Variants of an antibody Fv against a TfoX N-terminal domain-containing protein

The target was a TfoX N-terminal domain-containing protein from Burkholderiaceae.

Target sequence: MATRRPDPFIEHLLELMGPLAARIGPVTAKRMFGGHGLFYDGLMFALVSGGTCYLKADDATRGKFEAEGSEPFRYQSAKREVTMRHYLSLPPAALESPAAMTPWAKLAVEAALRLGNAG

Starting Fv (VH and VL, each numbered sequentially): VH: QVQLVQSGAEVKKPGASVKVSCKASGYNIVINGINWMRQAPGQGLEWMGWIQDFFKKATYADKFQGRVTFTLDTSISTAYMELSRLRSDDTAVYYCARIRYNEPSDNPKIDIWGQGTLVTVSS VL: DVVMTQSPLSLPVTLGQPASISCRSSQSLVSSNGNSLLHWYLQKPGQSPQLLIYLASNRESGVPDRFSGSGSGTDFTLKISRVEAEDVGVYYCMQDLQRPYTFGQGTKLEIK

Structure prediction before any mutation:
């Protein structure tokens, strides 16, 4: 595949997520319907749509996101709006630095692993 | 490119212990952890448990609880299985296998297996 | 423990003919997200097991399209549309919904 034109926001997110990637494995982005999925070594932990990053969340972490004003990802299907309750918007402060991002990315990995391991 | 390479065959007496190593290459073992299985000669497969470094957690099948210990040394990408108080019915090929999380499914799969390590327990 | 029962245990097949292997679990393998946590492995003679089918019906990368899996809940089938010499070995179904993870007894496929 020829090098596609970089998405500056995706590149920025990958840079912010680099410190955790150094510990747990490479972070990558893959195109998905209308946006991108973000992965640590095959584990999907985030999606990006409409210029907004949404992190994986579960019952153990949802409250922390909600305390920052985060909202679930919503999209239009054939006839209705679908709410993806396990993907909550990234708090804006996390975009300020890799140090600010890392706790949130770690929460997303934890939630993704708990949801996958529950069967 | 992804590969699990296990230590060589061992012959042990009843009551002894054995420690099998499983070196991973081509992936990071912190979140993509390791299952352990065994297969007695001429028999089927039996799951022994798994270990994942991210949560610092090992899970053992009840049958092996108290006799088996799984460890990881992430600095050398190597998993270990130690089985103690060996009996003749512990004679088997022991396998390590990777847990892999698969996009777009949240459910992990066991996809890549080591070559196996024969442990023979005889008096 | 979830008991996995395979049928038949021995399957002699003429080259080029179809083959079908049944796997039944003692309880439903459907997870909370709707997937059936049932997988198929092939162990060729002298080799370690290799993954063929995951989540009942998804073919692992590199597995030929003559292999297909079907079923849901408690009853599952692996089909080979046209058996080739390289398909010889023991086929296992496995569930990972409930610990301990358990395998079927195996089905030995051989060319007659």
């Amino acid at each position: 595949m020829a090098t596609r034109r970089p998405d500056p926001f995706i590149e920025h997110l990958l840079e912010l997520m680099g410190p955790l990637a150094a510990r747990i494995g490479p972070v990558t982005a893959k195109r998905m319907f209308g946006g991108h999925g973000l992965f640590y070594d095959g584990l999907m932990f985030a999606l990006v749509s409409g210029g907004t990053c949404y992190l994986k969340a579960d019952d153990a972490t949802r409250g922390k996101f909600e305390a920052e004003g985060s909202e679930p990802f919503r999209y239009q299907s054939a006839k209705r709006e679908v709410t993806m309750r396990h993907y909550l918007s990234l708090p804006p402060a996390a975009l300020e630095s890799p140090a600010a991002m890392t706790p949130w990315a770690k929460l997303a990995v934890e939630a993704a692993l708990r949801l996958g391991n529950a069967g | 490119q992804v590969q699990l390479v296990q230590s060589g065959a061992e012959v042990k007496k009843p009551g002894a212990s054995v420690k099998v190593s499983c070196k991973a290459s081509g992936y990071n073992i912190v979140i993509n952890g390791i299952n352990w299985m065994r297969q007695a000669p001429g028999q089927g497969l039996e799951w022994m448990g798994w270990i994942q470094d991210f949560f610092k957690k090992a899970t053992y099948a009840d049958k092996f609880q108290g006799r088996v210990t799984f460890t990881l040394d992430t600095s050398i990408s190597t998993a270990y299985m130690e089985l103690s108080r060996l009996r003749s019915d512990d004679t088997a090929v022991y396998y390590c296998a990777r847990i892999r999380y698969n996009e777009p499914s949240d459910n992990p799969k066991i996809d890549i297996w080591g070559q196996g390590t024969l442990v023979t327990v005889s008096s | 423990d979830v008991v996995m029962t395979q049928s038949p245990l021995s399957l002699p097949v003429t080259l080029g003919q179809p083959a079908s292997i049944s796997c039944r679990s003692s309880q439903s393998l459907v997870s909370s997200n709707g997937n059936s946590l049932l997988h198929w492995y092939l162990q060729k003679p002298g080799q370690s097991p290799q993954l063929l089918i995951y989540l009942a019906s998804n073919r692992e990368s590199g597995v030929p399209d003559r292999f297909s899996g079907s079923g849901s809940g408690t009853d599952f089938t692996l089909k080979i549309s046209r058996v080739e010499a390289e398909d010889v070995g023991v086929y296992y179904c496995m569930q990972d919904l409930q610990r301990p993870y358990t395998f079927g007894q195996g089905t030995k496929l051989e060319i007659k």

All structures and effects on binding were predicted computationally, and none was measured.

Candidate 1. VH Ile31 to Leu, in CDR-H1, was predicted to be strongly affinity-reducing. The isoleucine had rested against target Ile24, Tyr40 and Leu43, whereas the leucine variant could not be placed reliably on the target. Both side chains are hydrophobic and of equal size, so this patch probably required the β-branched shape of isoleucine. The starting design remained the incumbent.

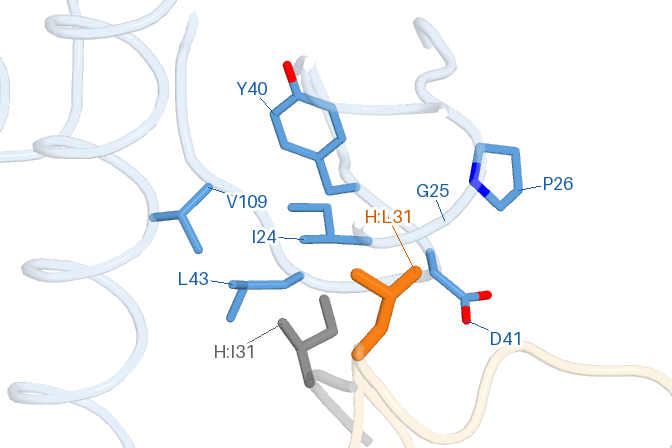
VH Ile31 (gray) to Leu (orange), overlaid on the earlier pose, with target residues including Ile24, Tyr40 and Leu43 in blue. Each close-up shows one of several predicted models, with close polar atoms joined by dashes; the text counts only contacts that most of the models share.

Candidate 2. According to the structural model, VL Leu37 to Tyr, in CDR-L1, greatly decreased binding. The leucine had only grazed target Gly119, and with tyrosine no dependable complex emerged. The larger ring may have crowded that end of the target or the neighboring binder loops, but so slight a contact did not explain the size of the loss. The edit was dropped.

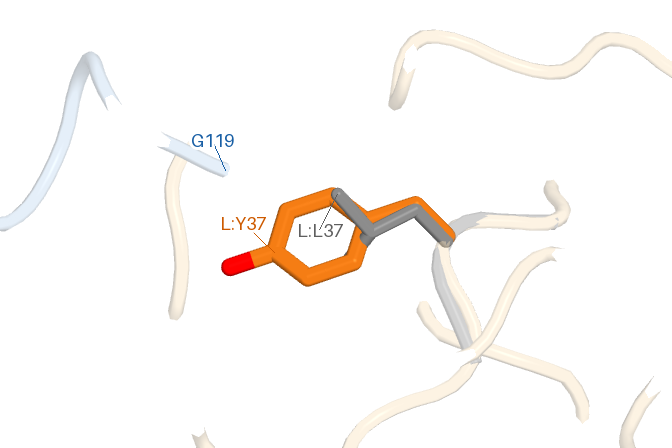
VL Leu37 to Tyr, overlaid on the earlier pose beside target Gly119.

Candidate 3. In comparison to the incumbent, the binder carrying VH Phe55 to Leu, in CDR-H2, showed a gain in predicted affinity. Leucine kept the packing against target Glu110 and Leu113 and extended it to Arg114, suggesting that a compact aliphatic group fitted this helix face better than a flat ring. Elsewhere, VH Asn28 and VL Arg99 gained hydrogen bonds to the target backbone at Ile24 and Gly119, respectively, and VH Asn32 exchanged its bond to the backbone of target Asp41 for one to Tyr40. VH Val30 eased away from target Ile24, as did VH Ile31 from target Leu43. This candidate became the incumbent.

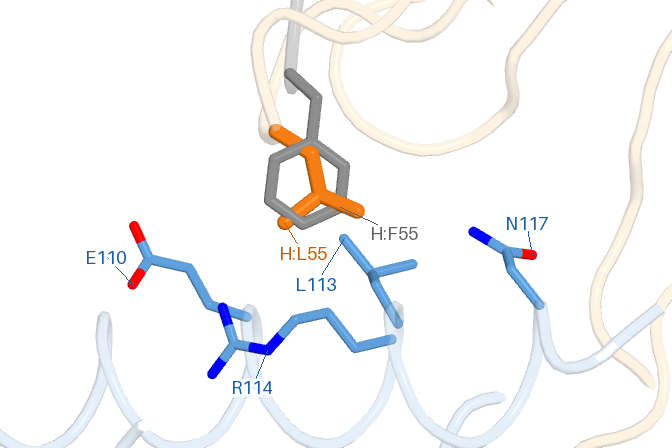
VH Phe55 to Leu, with target Glu110, Leu113, Arg114 and Asn117.

Candidate 4. VH Asn32 to Ser, applied to CDR-H1 of the incumbent, was predicted to yield a looser binder. The asparagine had hydrogen-bonded to target Tyr40, but serine made no lasting contact, presumably because it was too short to reach. VH Gln52 also lost its packing against target Leu113. Asparagine was retained.

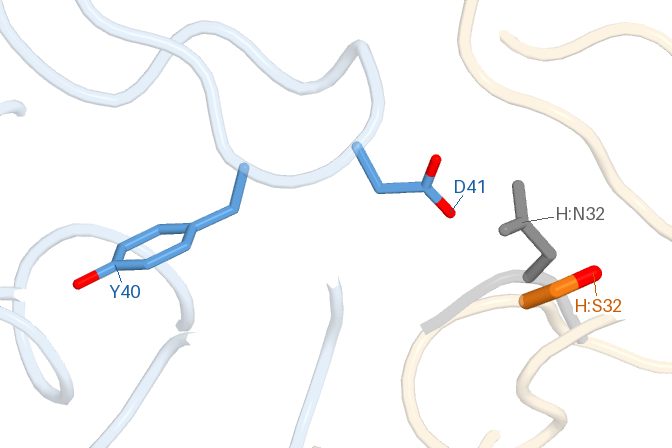
VH Asn32 to Ser, with target Tyr40 and Asp41.

Candidate 5. Next to the incumbent, the VL Arg99 to Lys variant was predicted to bind about equally well. This CDR-L3 arginine had lain against target Gly119 and hydrogen-bonded to its backbone, whereas lysine merely brushed it. The bond therefore seemed dispensable, at least while the positive charge remained. The incumbent was kept.

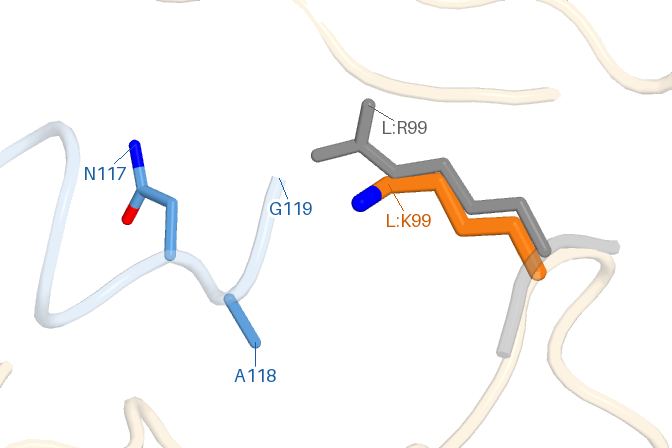
VL Arg99 to Lys, with target Asn117, Ala118 and Gly119.

Candidate 6. With the incumbent as the baseline, VL Arg99 to Glu sharply lowered computed affinity. Where arginine had engaged target Gly119, glutamate gave no trustworthy binding geometry. Taken with the tolerance of lysine, this pointed to charge: an acid would be poorly suited to the backbone oxygens at the C-terminal end of the modelled target. The edit was rejected.

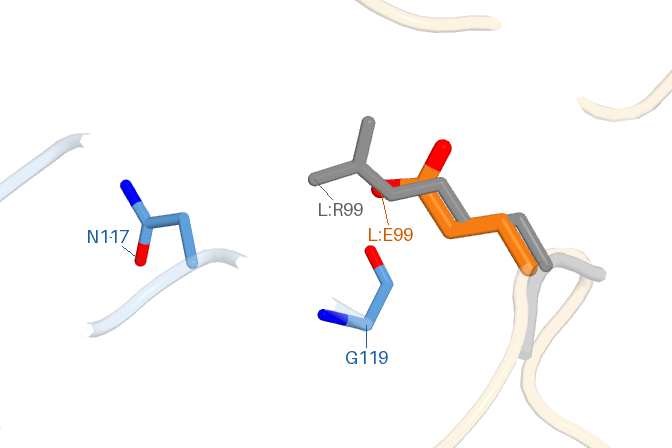
VL Arg99 to Glu, overlaid on the earlier pose near target Asn117 and Gly119.

Candidate 7. VH Pro108 to Arg, in CDR-H3, was predicted to be affinity-enhancing. Proline had simply rested on target Gly116, while arginine hydrogen-bonded to the backbone of target Gly116 and Ala118. A long side chain rich in hydrogen-bond donors plausibly suited the exposed carbonyls of this tail. VH Tyr101 and Glu103 also gained packing against target Gly116 and Met44, respectively. These gains apparently outweighed the loss of the hydrogen bonds from VH Asn28 to target Ile24 and from VH Asn32 to target Tyr40, and of the salt bridge between VH Glu103 and target Lys30. The edit was carried forward alongside VH Leu55.

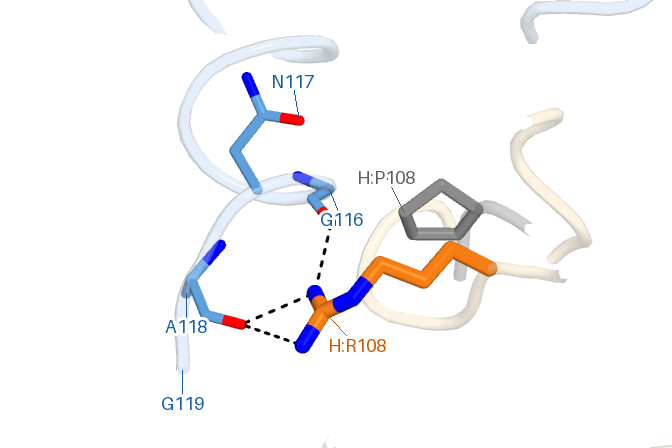
VH Pro108 to Arg, with target Gly116 through Gly119.

Candidate 8. According to the structural model, VH Leu55 to Lys severely decreased binding. Leucine had sat against target Glu110, Leu113 and Arg114, and the lysine variant had no well-defined placement. Although lysine might have paired with the target glutamate, putting a charge against the target's Leu113 and close to its Arg114 probably cost more. Leucine stayed.

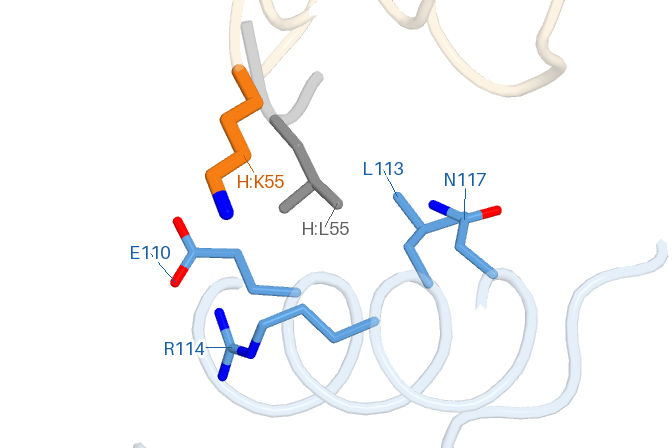
VH Leu55 to Lys, overlaid on the earlier pose with target Glu110, Leu113, Arg114 and Asn117.

Candidate 9. In comparison to the incumbent, the binder carrying VH Asp106 to Leu, in CDR-H3, showed essentially no change in predicted affinity. The aspartate had formed a salt bridge with target Lys56 in the starting design, but in the incumbent it only skimmed target Leu115 and Gly116. Leucine made similarly faint contact with target Lys56 and Gly116. VH Glu103 gained a backbone hydrogen bond with target Gly42, and VH Arg108 settled against target Asn117, bonding to its backbone as VL Arg99 let go. The position appeared peripheral enough to accept either chemistry, and the edit was not adopted.

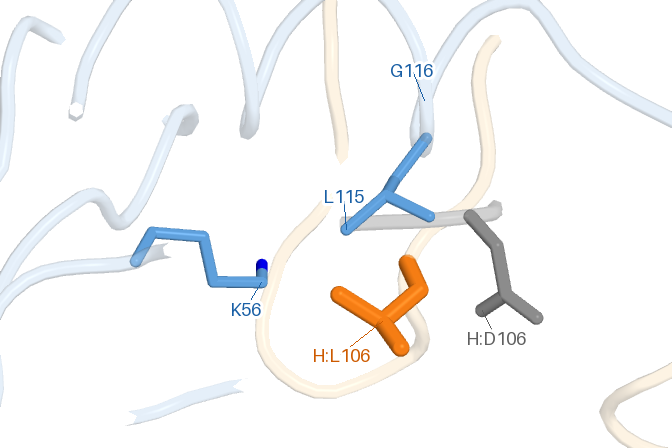
VH Asp106 to Leu, with target Lys56, Leu115 and Gly116.

Candidate 10. VH Phe54 to Asn, applied to CDR-H2, was predicted to yield a much looser binder. The phenyl ring had lodged between helical segments of the target, touching Arg23 and Ile24 on one and Lys106, Val109, Glu110 and Leu113 on the other. No reliable complex was obtained with asparagine, which was probably too small and polar to replace that packing. The edit was discarded.

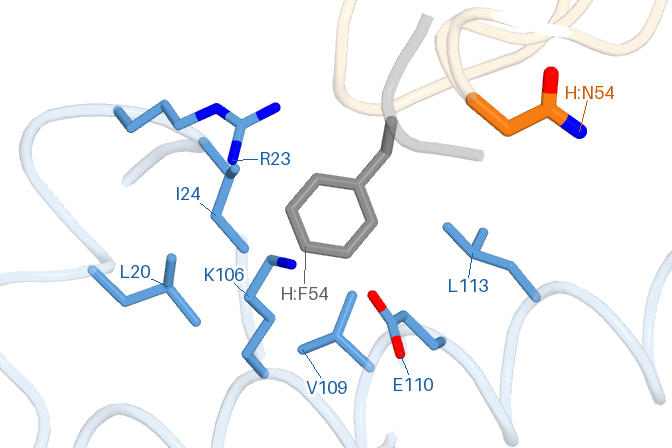
VH Phe54 to Asn, overlaid on the earlier pose among target Leu20, Arg23, Ile24, Lys106, Val109, Glu110 and Leu113.

Candidate 11. Next to the incumbent, the VH Phe54 to Gln variant was predicted to bind far worse. It too could not be positioned with any certainty once the ring between the target helices was gone. The extra length of glutamine did not rescue the amide, supporting the inference that target Ile24, Val109 and Leu113 called for a large nonpolar partner. Phenylalanine was retained.

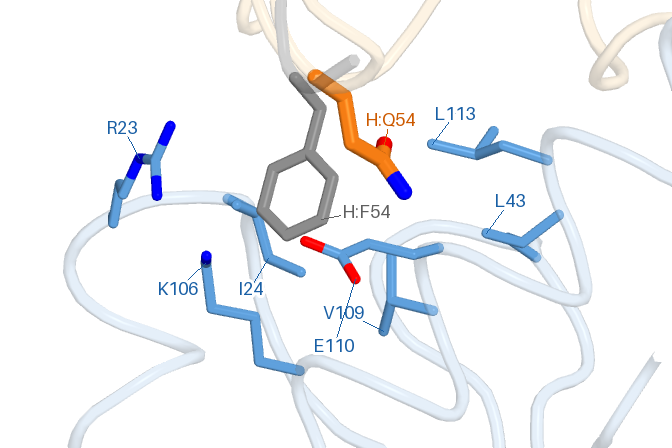
VH Phe54 to Gln, overlaid on the earlier pose among target residues including Ile24, Leu43, Val109 and Leu113.

Candidate 12. With the incumbent as the baseline, VH Val30 to Trp, in CDR-H1, greatly lowered computed affinity. Valine had scarcely reached target Arg23 and Ile24, and tryptophan packed against both. The hydrogen bonds of VH Asn28 and Asn32 and the salt bridge of VH Glu103, lost in candidate 7, also returned. However, VH Phe54 no longer lay against target Arg23 and Lys106, nor VH Asn28 against target Ile24. The bulky indole may thus have made its contacts at the expense of more valuable ones. The incumbent was unchanged.

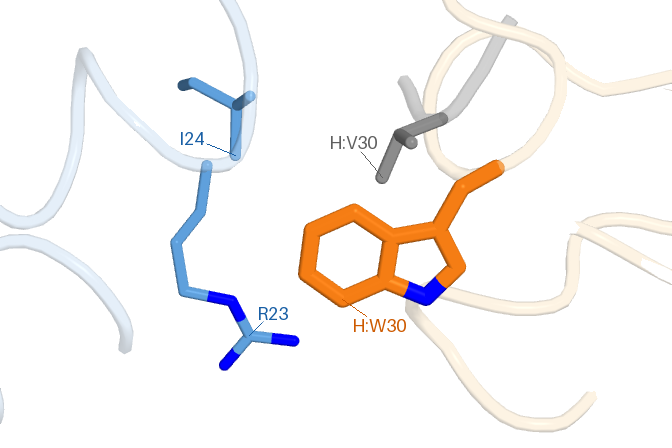
VH Val30 to Trp, with target Arg23 and Ile24.

Candidate 13. VH Asn102 to Val, in CDR-H3, was predicted to be affinity-enhancing. Asparagine had made no consistent contact and valine only grazed target Gly42, so direct packing explained little. The β-branched residue may instead have favored a better-fitting loop conformation. VH Glu103 recovered its salt bridge with target Lys30 while leaving Met44, and VH Asn32 regained its hydrogen bond to target Tyr40. VH Arg108 replaced VL Arg99 in bonding to the backbone of target Asn117. This candidate became the incumbent.

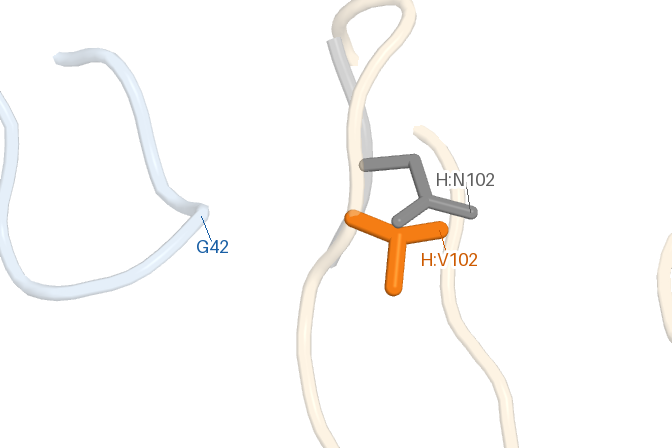
VH Asn102 to Val, with target Gly42.

Candidate 14. According to the structural model, VH Leu55 to Asp drastically decreased binding. In place of the leucine packing against target Glu110, Leu113 and Arg114, there was no credible bound arrangement. Repulsion from the target glutamate may have contributed, but lysine had also fared badly and phenylalanine had been accommodated, so loss of nonpolar packing was the simpler inference. The edit was not kept.

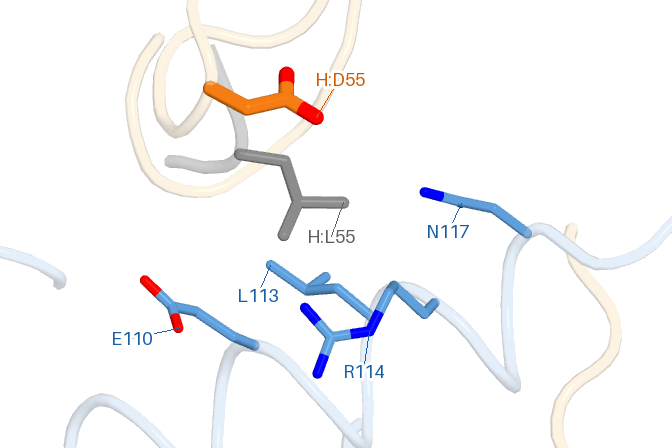
VH Leu55 to Asp, overlaid on the earlier pose with target Glu110, Leu113, Arg114 and Asn117.

The best design overall was candidate 13, which combined the VH edits Phe55 to Leu, Pro108 to Arg and Asn102 to Val. It was predicted to bind far better than the starting Fv, and its interface was modelled with confidence.

Final Fv: VH: QVQLVQSGAEVKKPGASVKVSCKASGYNIVINGINWMRQAPGQGLEWMGWIQDFLKKATYADKFQGRVTFTLDTSISTAYMELSRLRSDDTAVYYCARIRYVEPSDNRKIDIWGQGTLVTVSS VL: DVVMTQSPLSLPVTLGQPASISCRSSQSLVSSNGNSLLHWYLQKPGQSPQLLIYLASNRESGVPDRFSGSGSGTDFTLKISRVEAEDVGVYYCMQDLQRPYTFGQGTKLEIK

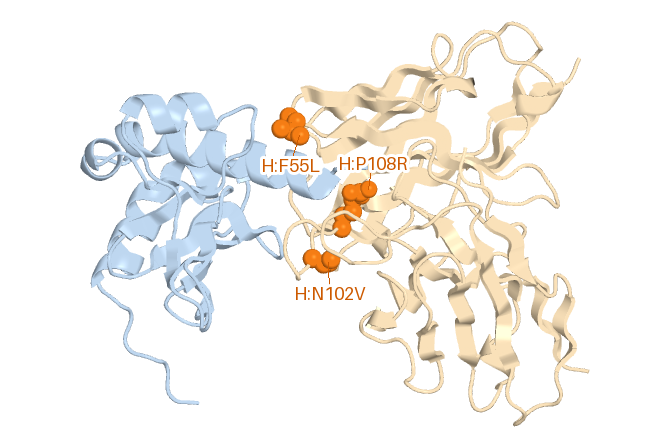
The whole final complex, with the target in pale blue, the binder in pale orange and VH Leu55, Val102 and Arg108 as orange spheres.

Against this target, the predictions favored a closely fitted nonpolar core supplied by VH. Its preferred residues were a large hydrophobic ring at VH position 54 between the target helices, a compact leucine at VH position 55 against target Glu110, Leu113 and Arg114, and a β-branched isoleucine at VH position 31 against target Ile24 and Tyr40. VH Tyr101 covered target Leu43 and Leu113, and VH Arg100 and Glu103 paired with target Asp41 and Lys30, respectively, although these binder positions were never varied.

Around that core, the predictions favored arginine at VH position 108 and a positive charge at VL position 99, both facing the backbone of the target's tail, along with asparagine at VH position 32 to reach target Tyr40 and valine at VH position 102. VH position 106 accepted aspartate or leucine. They disfavored polar amides at VH position 54, either charge at VH position 55, leucine at VH position 31, an acid at VL position 99, and bulky aromatics at the lightly engaged VH position 30 and VL position 37.